Designing a nanobody against a bacterial CaMKII association-domain protein

The target is a calcium/calmodulin-dependent protein kinase II association-domain-containing protein from a Rhodospirillaceae bacterium.

Target sequence: MKAVEFAANWVGVVNKKSVTQILGLYSESATLLPTFSAVPAKGHNQIETYFRKLLSRDAVAVELDDGSVSVDDISANIRATYGTYTFLYSEQGVQKSFPARFTFVLDTDKLAPIIHHHSSLIPPSP

Starting nanobody, numbered sequentially: QVQLVESGGALVQPGGSLRLSCAASGFTFPIFISRWYRQAPGKEREWVAGMNIIINHISYEDSVKGRFTISRDDARNTVYLQMNSLKPEDTAVYYCNVLSERSYWGQGTQVTVSS

Every structure and effect on binding described here comes from computation, not experiment.

The first trial combines M51L and S59D in CDR2, and the variant is expected to be a much weaker binder than the starting design. The nanobody's M51 only grazes target L111, whereas its S59 rests against L111 and hydrogen-bonds to the backbone of target D109. The variant has no reliable bound pose. Aspartate cannot donate that hydrogen bond and might repel D109, but the two substitutions cannot be judged separately.

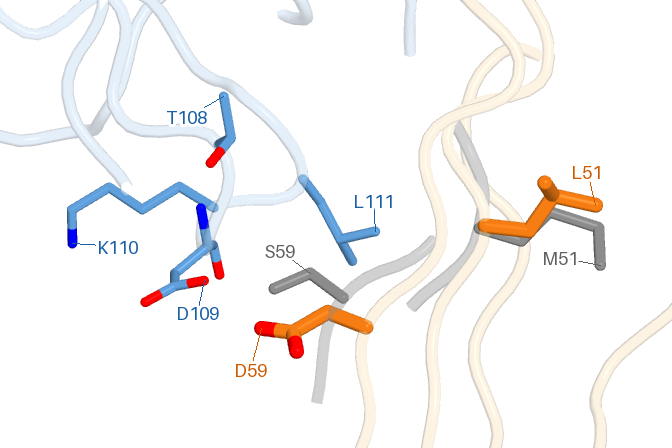
S59D and M51L beside target T108, D109, K110 and L111, with old side chains gray, new ones orange and target residues blue. Each close-up shows one of several predicted models, with close polar atoms joined by dashes; the discussion ignores those that don't recur across predictions.

With E101H in CDR3, the prediction is a weaker binder than the current lead, which is still the starting design. Glutamate and histidine both just brush target T20, so the contacts do not explain the decline.

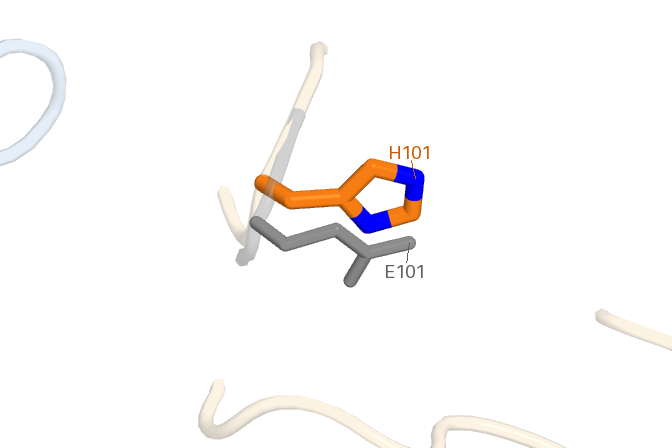
E101H, with no target residue near enough to be drawn.

H57K in CDR2 is expected to give a weaker binder. The nanobody's H57 lies against target M1, T108 and L111 and hydrogen-bonds to the backbones of T108 and K110. Lysine keeps the T108 bond and touches K110 and L111, but loses M1 and the K110 bond. Nearby, the nanobody's I55 loses target F6, N9 and L25, although E101 gains a backbone hydrogen bond to target T20. A compact ring with two nitrogens probably seats this loop better than a flexible chain does.

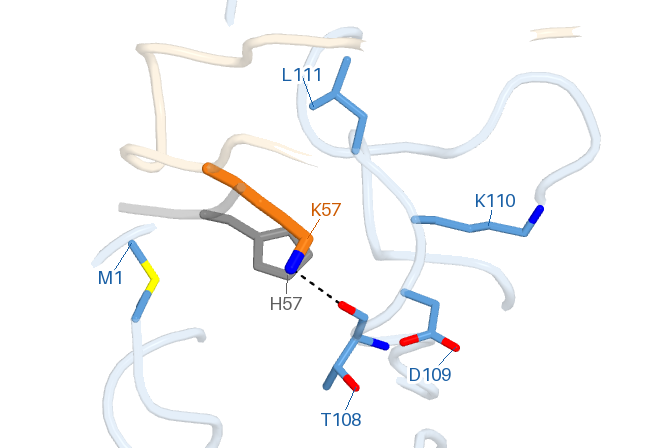
H57K beside target M1, T108, D109, K110 and L111.

The next trial, L99G in CDR3, yields a much weaker predicted binder. Leucine packs against target T20, and with glycine the complex cannot be modelled confidently. Removing the side chain eliminates that contact and may also loosen the base of the loop.

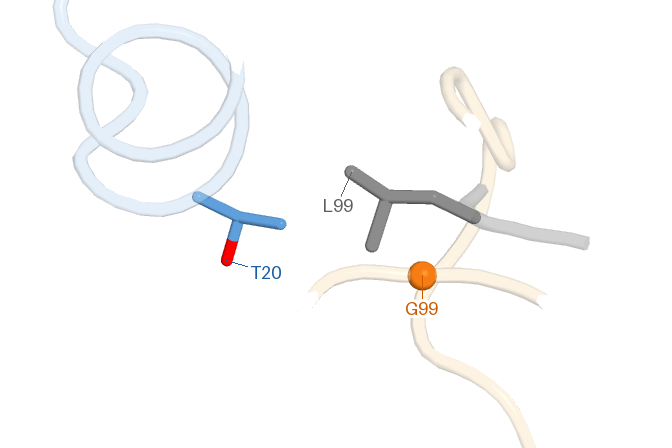
L99G beside target T20.

A much weaker binder is expected from S100K, also in CDR3. Serine hardly reaches target T20, and the lysine variant finds no dependable pose. A long, charged side chain may disturb the loop, but so faint a contact offers little explanation.

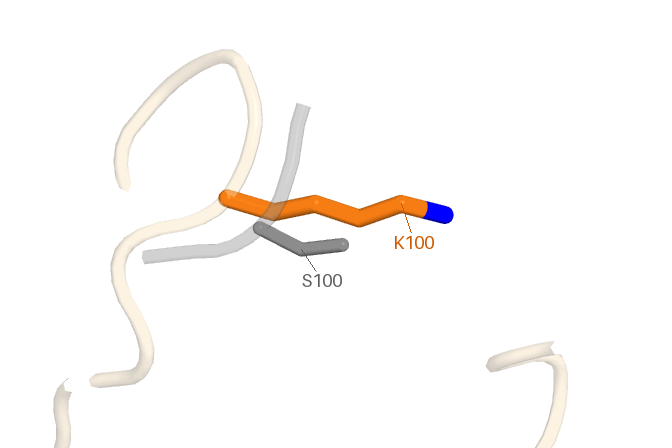
S100K, laid onto the earlier design's pose, with no target residue near enough to be drawn.

H57Y and L99S together are predicted to make a much weaker binder, with no trustworthy pose. Tyrosine cannot reproduce the geometry of histidine's hydrogen bonds to target T108 and K110, while serine removes the hydrophobic bulk facing target T20. Either could be responsible.

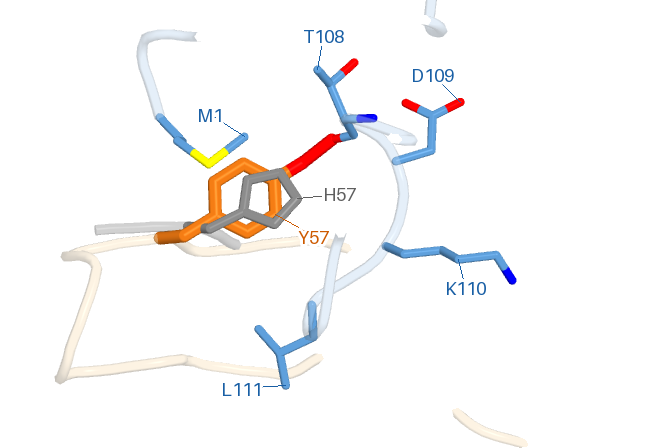
H57Y beside target M1, T108, D109, K110 and L111.

For E101Y, the expectation is a much weaker binder. Glutamate's marginal contact with target T20 gives way to an uncertain pose. Both replacements at this position remove a negative charge and add a ring, either of which might matter, though the contacts do not show how.

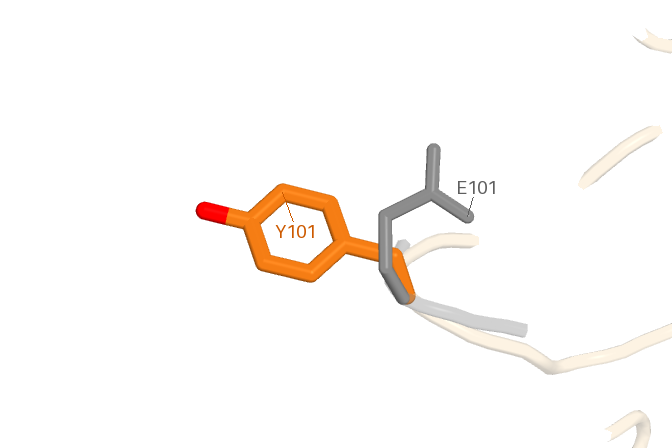
E101Y, with no target residue near enough to be drawn.

M51I is expected to produce a stronger binder, and it becomes the current lead. Isoleucine, like methionine, barely reaches target L111, so no new contact accounts for the gain. Its stiffer, beta-branched side chain may support the strand leading into CDR2.

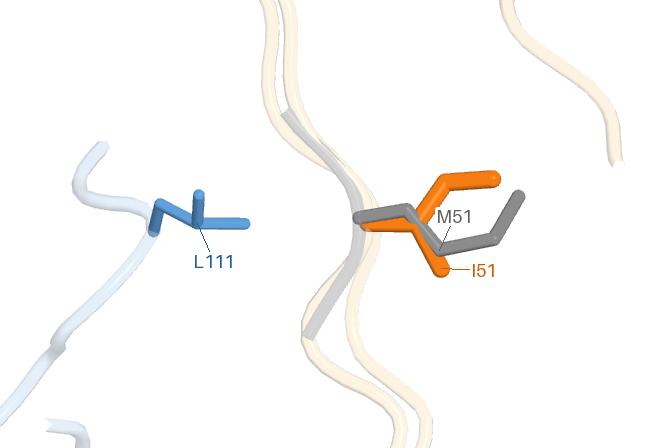
M51I beside target L111.

Adding F29S and I33M in CDR1 gives a stronger predicted binder, and both are carried forward. Position 29 makes no lasting target contact before or after. At position 33, methionine covers target G24 and L111 just as isoleucine does in the current lead, though its flexibility might allow a closer fit. Elsewhere, the nanobody's I55 loses target L25, and its framework D62 is no longer close to target D109. Separating those negative charges could help, but neither substitution can be credited alone.

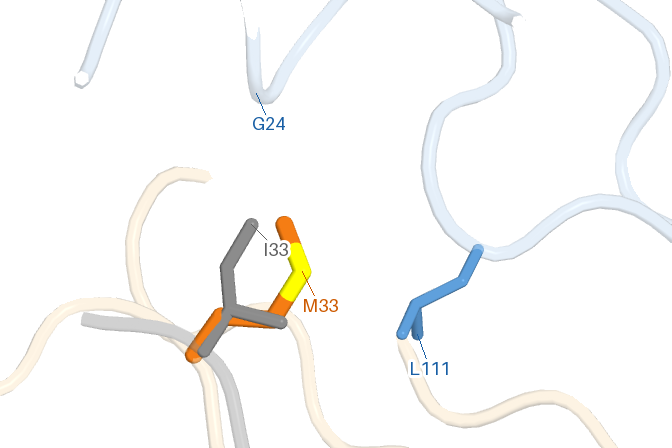
I33M beside target G24 and L111.

The trial pairing I54V in CDR2 with S100G is expected to be a much weaker binder. The nanobody's I54 packs against target Q21 and L25, while the shorter valine only skims V13 and Q21. Glycine retains serine's faint contact with target T20, and the nanobody's D62 again approaches target D109. Poorer filling at position 54 is a plausible cause, although a more flexible CDR3 could contribute.

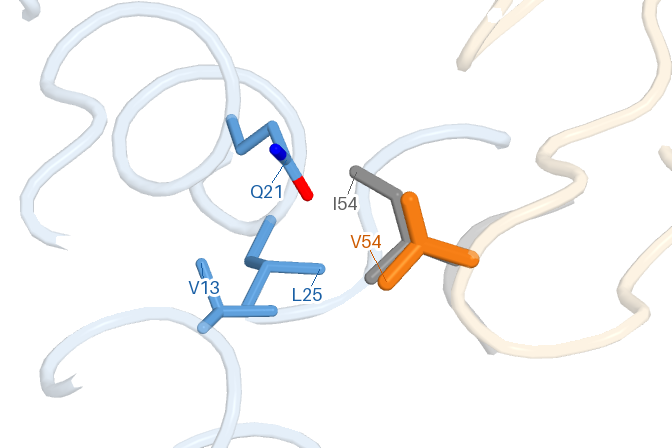
I54V beside target V13, Q21 and L25.

F32H in CDR1 leaves the design a much weaker binder by prediction. Phenylalanine lies against target Q21, and no convincing pose emerges with histidine. The smaller, more polar ring probably covers this helix surface less well.

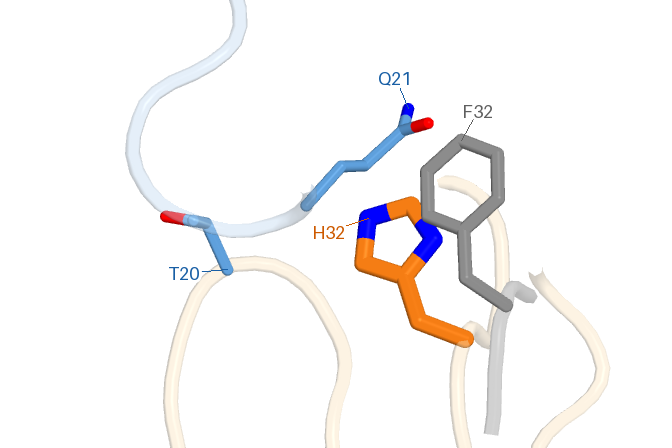
F32H beside target T20 and Q21.

When F32L is combined with I55L, a much weaker binder is expected. The nanobody's L32 still touches target Q21. Its L55 keeps target M1, F6 and P113 and exchanges N9 for L25, while its D62 returns to the vicinity of target D109. Most contacts survive, so side-chain shape may be what matters, but the loss cannot be assigned to one position.

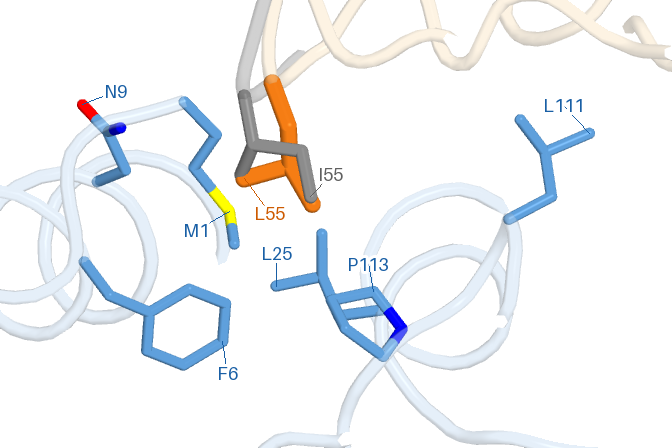
I55L beside target M1, F6, N9, L25, L111 and P113.

I54H is predicted to be a much weaker binder. Isoleucine's contacts with target Q21 and L25 disappear, and histidine instead touches I122, outside the original site. The nanobody's I55 also loses target N9. This suggests that a polar ring fits the original spot poorly and shifts the pose.

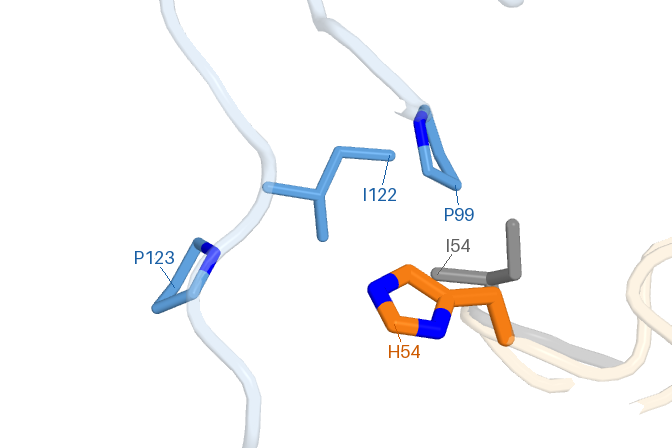
I54H beside target P99, I122 and P123, with the old binder laid onto the new pose.

At the same position, I54L is expected to make a stronger binder and becomes the current lead. Leucine keeps target Q21 and L25 and also reaches V13. The nanobody's F32 gains target T20 and its I55 regains L25, while its L99 no longer packs on T20. Leucine branches farther from the backbone than isoleucine or valine, which probably lets it fill this largely hydrophobic patch without histidine's polarity.

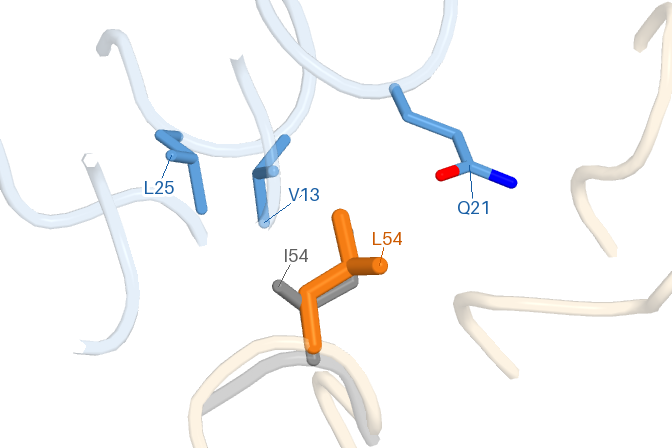
I54L beside target V13, Q21 and L25.

From N52L in CDR2 comes a much weaker predicted binder. Asparagine hydrogen-bonds to the backbones of target G24 and L111 and also packs against L111. Leucine touches only target L25, which the nanobody's L54 then loses. The two side chains are similar in size, so the likely cost is the missing amide, which bridges a target helix and loop.

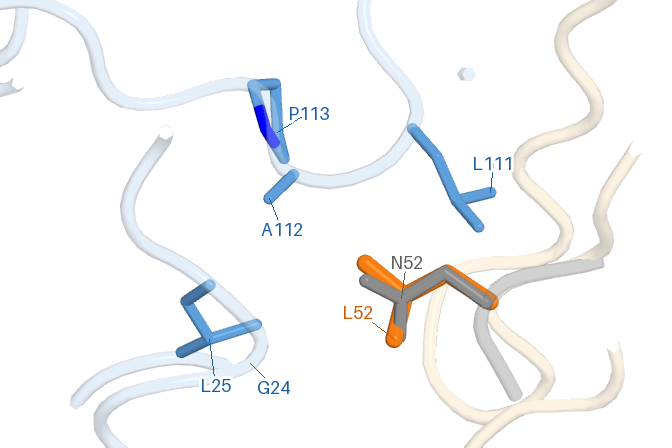
N52L beside target G24, L25, L111, A112 and P113.

F32L on its own is expected to be a weaker binder than the current lead. Phenylalanine now spans target T20 and Q21, whereas leucine reaches only Q21. The nanobody's L54 gains target G24, and its S59 swaps partners, packing on target D109 and hydrogen-bonding to the L111 backbone. Taken with F32H, this suggests that the position needs a broad, nonpolar ring.

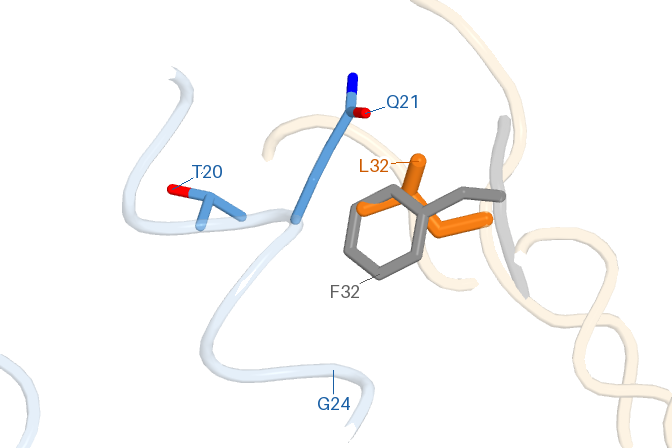
F32L beside target T20, Q21 and G24.

The best design overall carries F29S, I33M, M51I and I54L. It has a confidently modelled interface and is expected to be a much stronger binder than the starting nanobody.

Final sequence: QVQLVESGGALVQPGGSLRLSCAASGFTSPIFMSRWYRQAPGKEREWVAGINILINHISYEDSVKGRFTISRDDARNTVYLQMNSLKPEDTAVYYCNVLSERSYWGQGTQVTVSS

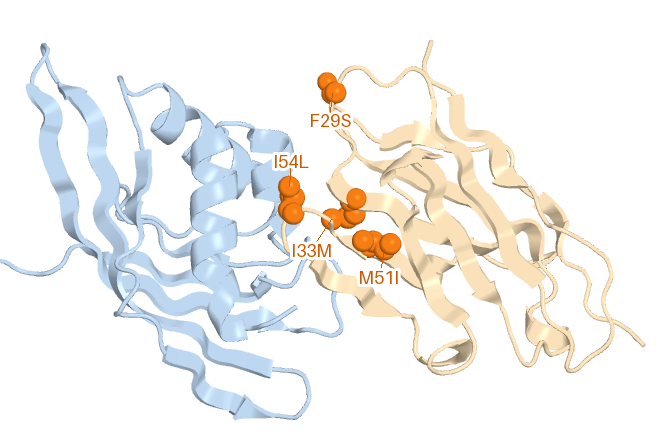
The final complex, with the target pale blue, the nanobody pale orange and side chains that differ from the start as orange spheres.

The predictions favor a binder that combines hydrophobic packing with hydrogen bonds to the target's backbone, mostly through CDR2. For packing, they favor nanobody L54 against target V13, Q21 and L25, and F32 across target T20 and Q21. The best design also places I55 against target M1, F6, L25 and P113, and M33 over G24 and L111, though neither position was changed alone. Behind the interface, isoleucine is preferred to methionine at nanobody position 51.

The favored polar side chains each reach two target backbone sites: nanobody N52 bonds to G24 and L111, and H57 to T108 and K110. The model adds S59 and K65 engaging target D109, R35 resting on L111, and a backbone bond from N56 to M1, none tested in isolation.

The predictions argue against histidine at nanobody positions 32 and 54, leucine at 32 and 52, and lysine at 57. More tentatively, they discourage acidic side chains near target D109. They also favor leaving L99, S100 and E101 in CDR3 alone: despite sparse contacts, every variant altering them is expected to be a weaker binder.